Researcher: The target is the preprotein translocase subunit SecB from Streptomyces: MTRKQERAKQPIKGPELGTLIDNAELQDVVFLELHGARLGVDDVSKLPPPDGTTMKVWFRADSDQIQVRCRLELRTSEAQFRADAAAAFVITGELPTDEGVQAGFTQRIGVAVVYPYLREAVHDLARRLGVEPPILSLIAQSLEKLHTDTSSS

The starting minibinder is: SSWKEVIELNFTNEDLREILAKLKKAGLDPDDKEGLFALIDVAQARQEGRDEDETIPAAQEEARAAAQ

In silico complex, binder last:
Amino acid sequence: MTRKQERAKQPIKGPELGTLIDNAELQDVVFLELHGARLGVDDVSKLPPPDGTTMKVWFRADSDQIQVRCRLELRTSEAQFRADAAAAFVITGELPTDEGVQAGFTQRIGVAVVYPYLREAVHDLARRLGVEPPILSLIAQSLEKLHTDTSSS
Amino acid sequence: SSWKEVIELNFTNEDLREILAKLKKAGLDPDDKEGLFALIDVAQARQEGRDEDETIPAAQEEARAAAQ
């Protein structure tokens, strides 16, 4: 058996989640942290850190809000990046108290709202640093969507 | 209240390329909601040693329905 047992409970999908989704309105998305740096600019590191991606997602809930926070950390051969942002959703009616429902909302709706902001931010950081955008921005359709809006300003 | 962690993914660039290739073969685009959800779900399953393909058929059906 190679399957891990660390997740005791999956996020709940069902009628209560559907109601929460229907009652939630996005209020704002705010960046909490943005970092980008070329590797090798300061030669204090003898060995480059391993390439990779870390994604973390959190939620917290009050009586009338769910906040979803996502942090994306990426490292390439040329640069490292961190983008951290949170979305606030105002809930009309009663907020479900079941944390499984709240986690399901986070995973289905919250991440889908926040992640595009993180991806755009990392792409912009890469452009500003003069390096190839990370692997997540190698999808052609994504790049075209991001570039369309910049041509109109 | 305090932040509750629901997702933590750590993977190499090779892992990411493999997952993206799997999604592309399944017709899933991470720029769409269904494709992004599938990306996270496959990555979570890989990290936890679960069946990575478990949710792909459902994600394909959701993506097809959204296109209609």

Modeller: Every structure and change in binding described here is predicted, not measured.

Researcher: Could you check whether Leu16→Val with Glu62→Asn gives the target a stronger partner than our template, the starting binder?

Modeller: No, the prediction is a weaker one. In the binder's first helix, valine still meets target Ile135 and Leu136, while position 62 in the third helix only grazes target Arg108 either way. Elsewhere, binder Asp31 loses its hydrogen bond and packing with target Ser142. That may contribute, but neither mutation can be singled out.

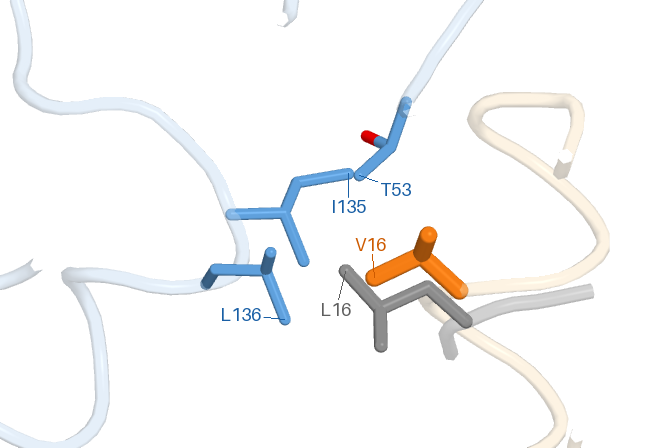
Leu16→Val beside target Thr53, Ile135 and Leu136, with the old side chain gray, the new one orange and target residues blue. Throughout, dashed lines are the polar contacts of just the one model drawn; the text follows the consensus of the predictions, so the two can differ.

Researcher: Is it correct that the mutant with Phe11→Asp and Glu48→Met outperforms the template?

Modeller: Incorrect; it is predicted to underperform badly, with no reliable bound arrangement. Phe11, on the binder's strand, had packing and a backbone hydrogen bond with target Thr53, and Glu48 in the second helix formed a salt bridge with target Arg7. A charge at 11 may sit poorly near the target's hydrophobic residues, though either mutation could be responsible.

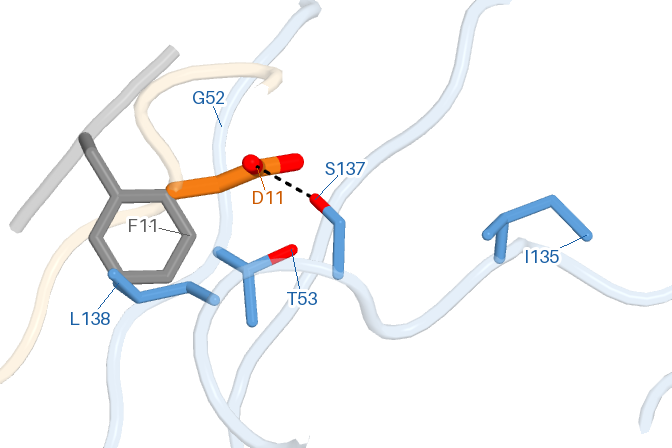
Phe11→Asp near target Thr53, Ile135 and Leu138.

Researcher: What do Val6→Leu and Phe11→Met do to affinity?

Modeller: They raise the predicted affinity, and this mutant becomes the template. Both strand positions keep their backbone bonds, to target Val57 and Thr53 respectively. Leu6 still lies against target Phe59, Ala103 and Thr106, and trades packing with Val57 for Gln107. Met11 gives up the ring's contact with Thr53. Binder Lys24 gains target Leu143, while binder Asp31 loses target Ser142. The longer leucine or the flexible methionine may fit better, but I can't divide the credit.

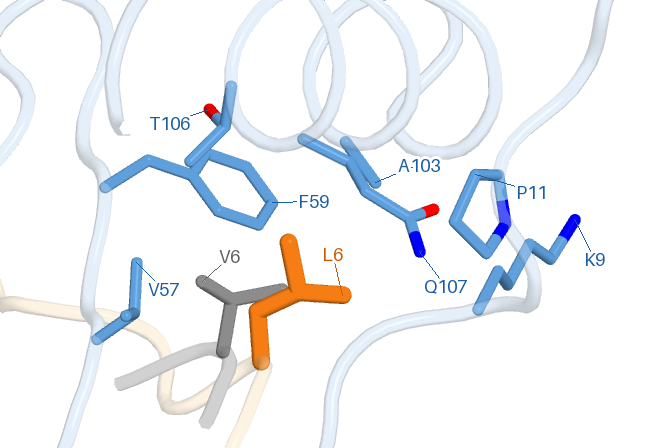
Val6→Leu among target Val57, Phe59, Ala103, Thr106 and Gln107.

Researcher: Leu20→Asp would impair recognition of the target. True?

Modeller: True, modelled recognition suffers. Leu20 in the first helix only brushes target Ile139, and aspartate sits against Ser137 instead. Binder Asp29 gains a salt bridge to target Lys145 and binder Leu39 reaches target Leu138, but Lys24 loses its contact. My inference is that a carboxylate near this largely hydrophobic stretch costs more than the new contacts repay.

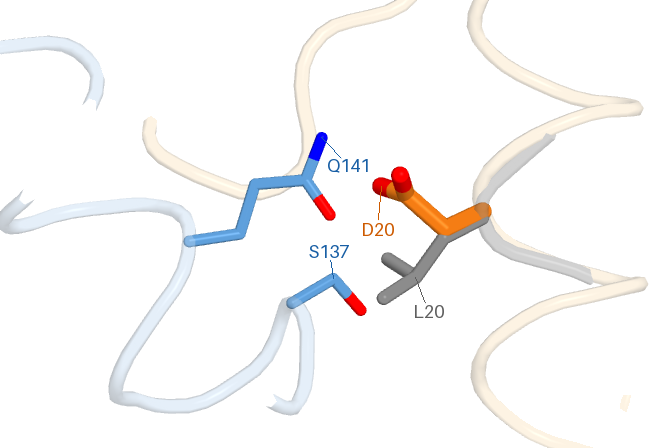
Leu20→Asp near target Ser137 and Gln141, with the old binder overlaid on the new pose.

Researcher: Any binding penalty from Glu8→Gln with Asp31→Trp?

Modeller: None predicted, and no bonus either. Strand position 8 rests against target Lys56 as before. At loop position 31, tryptophan replaces a salt bridge to target Arg119 with packing against Arg119 and Ile139, while binder Lys24 loses target Leu143. Gains and losses may cancel, and the template stays.

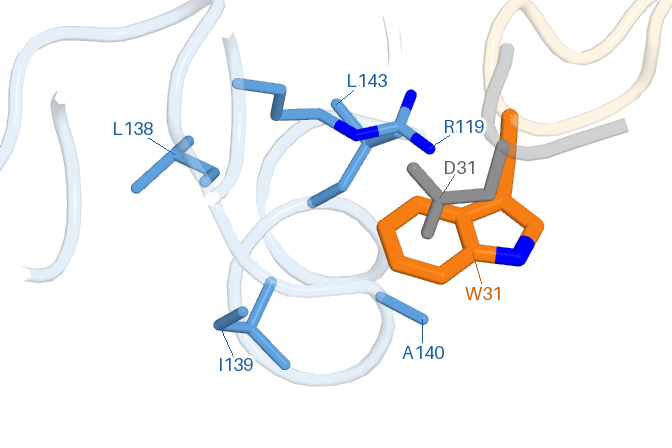
Asp31→Trp beside target Arg119 and Ile139.

Researcher: Can you check whether Thr12→Asn makes a stronger partner than the template?

Modeller: No, it is computed to be an equivalent one, so it isn't kept. Both small polar residues merely skim target Asp51 and Gly52 from a binder loop. Binder Lys24 again loses target Leu143, which suggests that contact matters little.

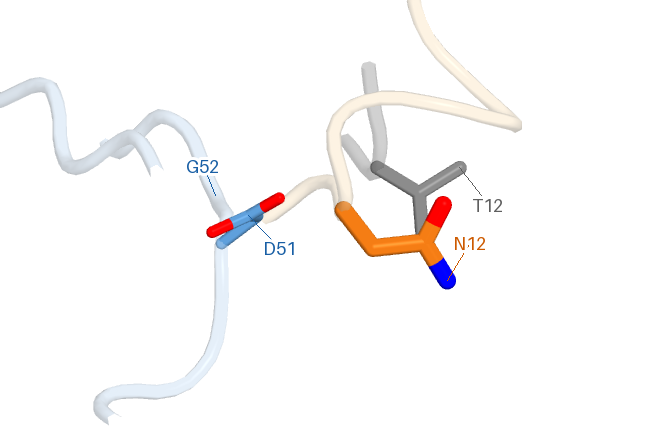
Thr12→Asn next to target Asp51 and Gly52.

Researcher: Is it correct to say that Asp31→Tyr with Phe37→Asn outperforms the template?

Modeller: Correct; it is predicted to bind better and becomes the template. Tyr31 exchanges the salt bridge for packing against target Arg119 and Ala140. In the second helix, Phe37 lay against target Arg108 and Ala112, whereas asparagine hydrogen-bonds to Arg108's backbone. Binder Ile40 gains target Met55 and Val111, and Lys24 loses its contact. The smaller residue at 37 may let the helix settle closer. Neither mutation is isolated, and the tryptophan mutant suggests a ring at 31 is no guarantee.

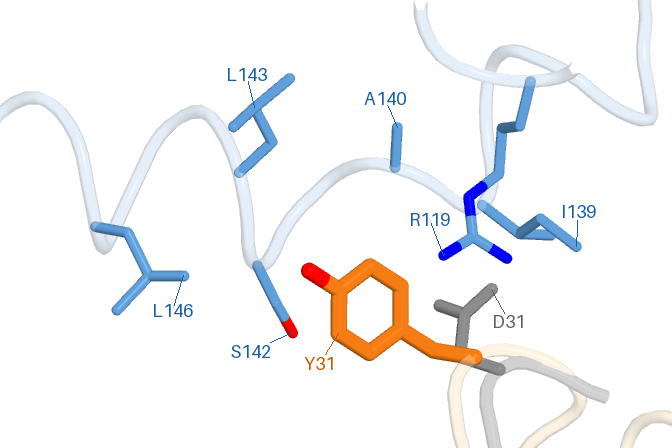
Asp31→Tyr beside target Arg119, Ile139 and Ala140.

Researcher: What happens to affinity with Leu9→Asn and Leu20→Phe?

Modeller: Predicted affinity falls sharply, and no dependable complex emerges. Binder Leu9 paired its backbone with target Met55, while Leu20 had no consistent contact in this template. Asparagine may destabilize the strand, or phenylalanine may crowd the helix, but there are no new contacts to judge by.

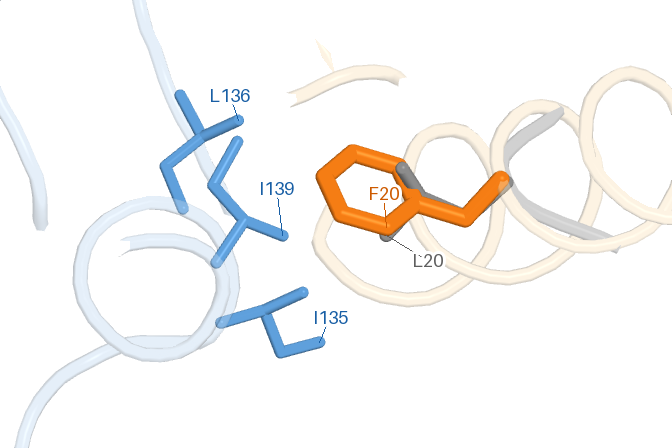
Leu20→Phe near target Ile135, Leu136 and Ile139, with the mutant overlaid on the template's pose.

Researcher: Asn13→Pro with Ile40→Ala would impair recognition. True?

Modeller: True, and severely: the prediction cannot place the binder with any certainty. Asn13 had only glancing contact with target Asp51, Gly52 and Ile135, but proline restricts the backbone and could alter the start of the first helix. Alanine at 40 would remove most of the side chain that met target Met55 and Val111. Either could explain it.

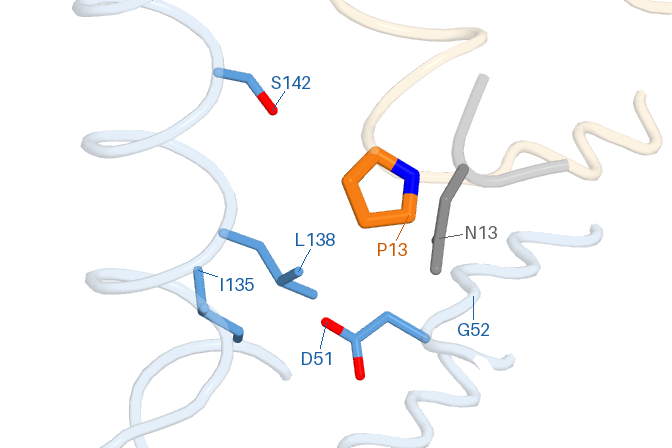
Asn13→Pro near target Asp51, Gly52 and Ile135.

Researcher: Is there a binding penalty from Glu8→Gln with Gln44→Tyr?

Modeller: Yes, a predicted penalty. Position 8 keeps target Lys56, while position 44 in the second helix goes from grazing target Gln107 to grazing Arg7. Binder Leu20 and Tyr31 even gain target Ile139 and Leu143, respectively, so the contacts don't explain the loss.

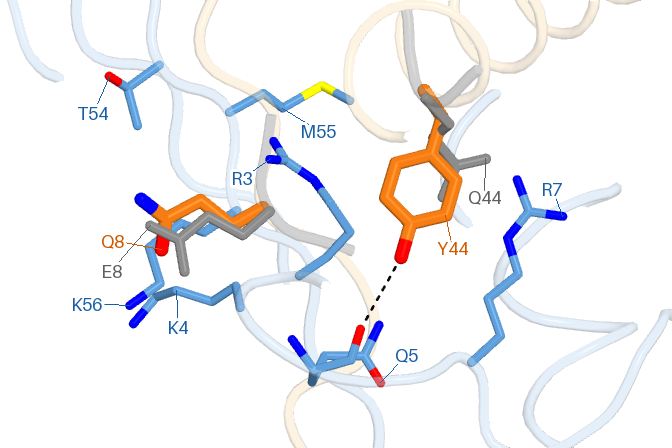
Glu8→Gln and Gln44→Tyr with target Arg7 and Lys56.

Researcher: Could you check whether Arg17→Ile gives the target a stronger partner?

Modeller: Yes, a stronger one by prediction, and it becomes the template. Arg17 in the first helix lay against target Ile135; isoleucine meets Leu138, Gln141, Ser142 and Lys145. Binder Leu16 moves from target Ile135 and Leu136 to Thr53. Binder Asn13 and Ile7 gain target Leu138 and Gln107, respectively, while Tyr31 loses target Ala140. A compact hydrophobic side chain probably seats better against this target helix, and it brings no positive charge toward Lys145.

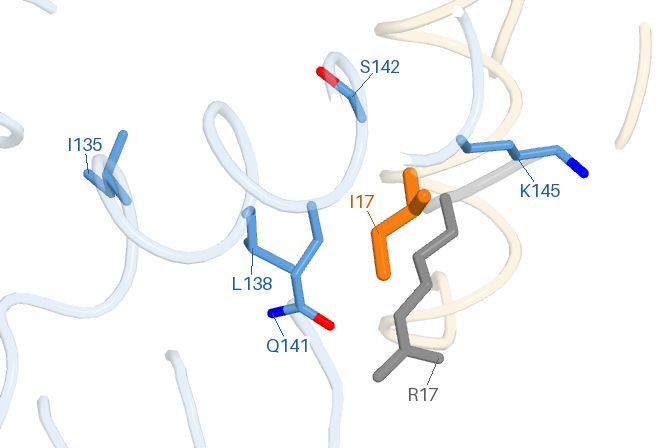
Arg17→Ile among target Ile135, Leu138, Gln141, Ser142 and Lys145.

Researcher: Is it correct that the Lys4→Asn mutant outperforms the template?

Modeller: Incorrect; modelled binding is on par. This strand residue loses its packing and salt bridge with target Glu99, but keeps its contacts with Phe59 and adds a hydrogen bond to that residue's backbone. The bond may compensate, or the salt bridge may be worth little. Lysine stays.

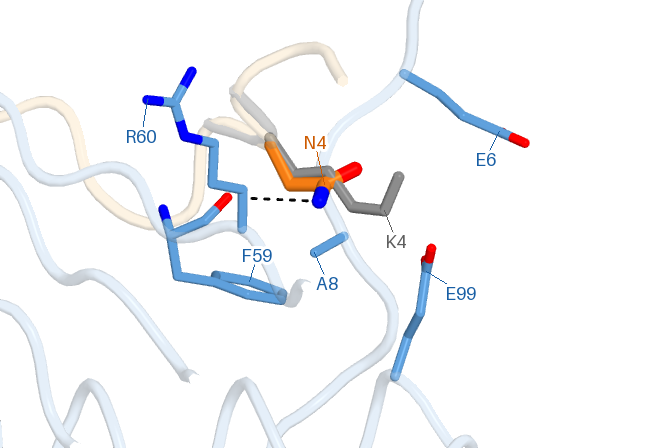
Lys4→Asn beside target Phe59 and Glu99.

Researcher: What does Glu8→Gln alone do to affinity?

Modeller: Nothing meaningful; computed affinity holds steady, and glutamate stays. Both side chains lean on target Lys56, so the charge seems dispensable. That points to Gln44→Tyr as the likelier cause of the earlier penalty, although the template has since changed.

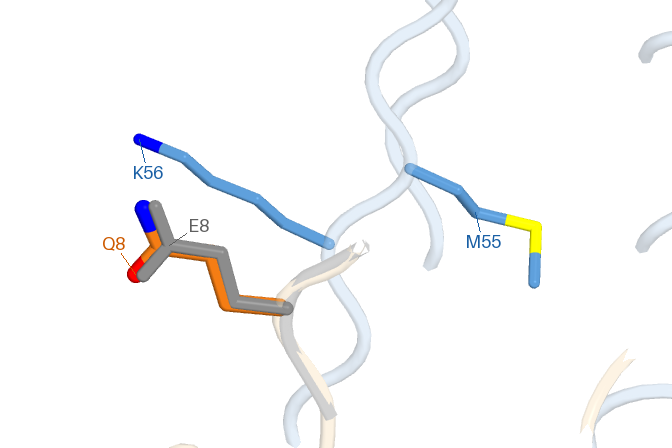
Glu8→Gln next to target Met55 and Lys56.

Researcher: Ser1→Gln with Leu6→Gly would impair recognition. True?

Modeller: Not true; predicted recognition stays steady, and the template is unchanged. At the binder's tip, Gln1 keeps a backbone hydrogen bond to target Arg60 and adds packing with Asp62. Gly6 retains backbone pairing with target Val57 but loses all of leucine's packing, and binder Glu5 loses target Trp58. Either glutamine compensates, or position 6 matters mainly for its backbone.

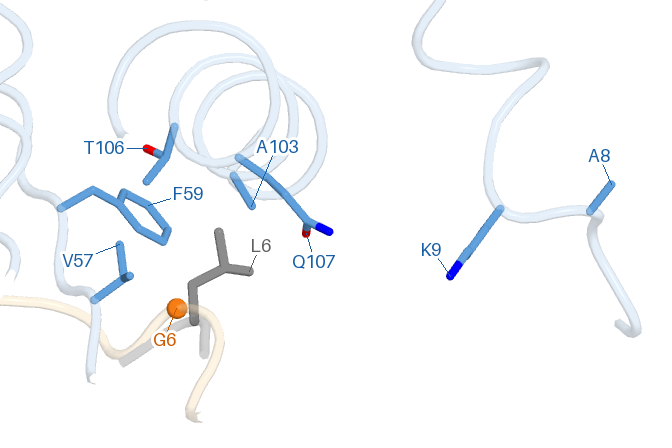
Leu6→Gly among target Val57, Phe59, Ala103 and Thr106.

Researcher: Any penalty from Glu5→Asp with Lys33→Arg?

Modeller: None is expected, nor any bonus, so neither is kept. On the strand, Asp5 hydrogen-bonds to target Trp58 where glutamate lay against it. In the second helix, Arg33 keeps target Ala112 and adds Ile109. Both mutations preserve charge, which may be why little changes.

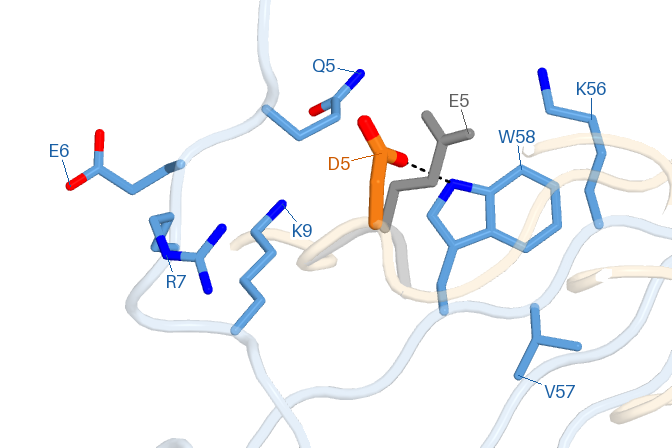
Glu5→Asp near target Lys56 and Trp58.

Researcher: Would you check whether Leu16→Trp with Ala21→Val makes a stronger partner?

Modeller: No, the prediction is an equivalent one. In the first helix, tryptophan only skims target Thr53 and Leu138, where leucine sat against Thr53. Val21 keeps alanine's contact with target Ser142 and adds Lys145 and Leu146. A gain at one site may offset a loss at the other, and the template stays.

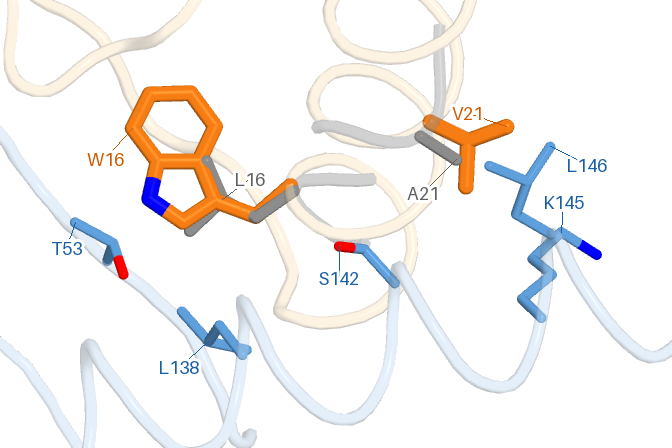
Leu16→Trp and Ala21→Val with target Thr53, Leu138, Ser142, Lys145 and Leu146.

Researcher: Which design is best overall?

Modeller: The one carrying Val6→Leu, Phe11→Met, Arg17→Ile, Asp31→Tyr and Phe37→Asn, predicted to bind far better than the start: SSWKELIELNMTNEDLIEILAKLKKAGLDPYDKEGLNALIDVAQARQEGRDEDETIPAAQEEARAAAQ

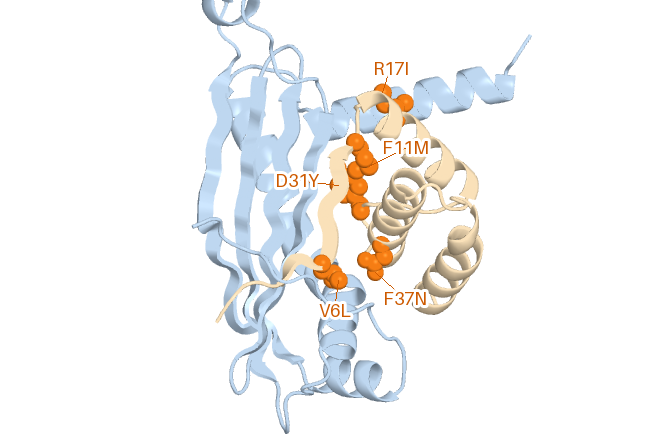
The whole final complex, with the target pale blue, the binder pale orange and side chains that differ from the start as orange spheres.

Researcher: What does this target want from a binder?

Modeller: The predictions favor a strand, binder positions 4 to 11, whose backbone pairs with target Thr53, Met55, Val57 and Phe59, with binder Trp3 against target Trp58 and its neighbors. Side chains at 4, 5, 6 and 8 seem to have some latitude.

They also favor hydrophobic side chains along the target's Leu138 to Leu146 stretch: leucine at binder position 20 and isoleucine at 17, the only gain traced to a single mutation. Tyrosine at 31, against target Arg119, is favored together with a hydrogen-bonding asparagine at 37. Binder Leu36 and Ile40 cover the patch around target Val111, while binder Asp41 and Gln44 hydrogen-bond to target Gln107.

The predictions argue against aspartate at 20 and probably tyrosine at 44. The largest losses come from pairs, so treat both members with caution: Phe11→Asp with Glu48→Met, Leu9→Asn with Leu20→Phe, and Asn13→Pro with Ile40→Ala.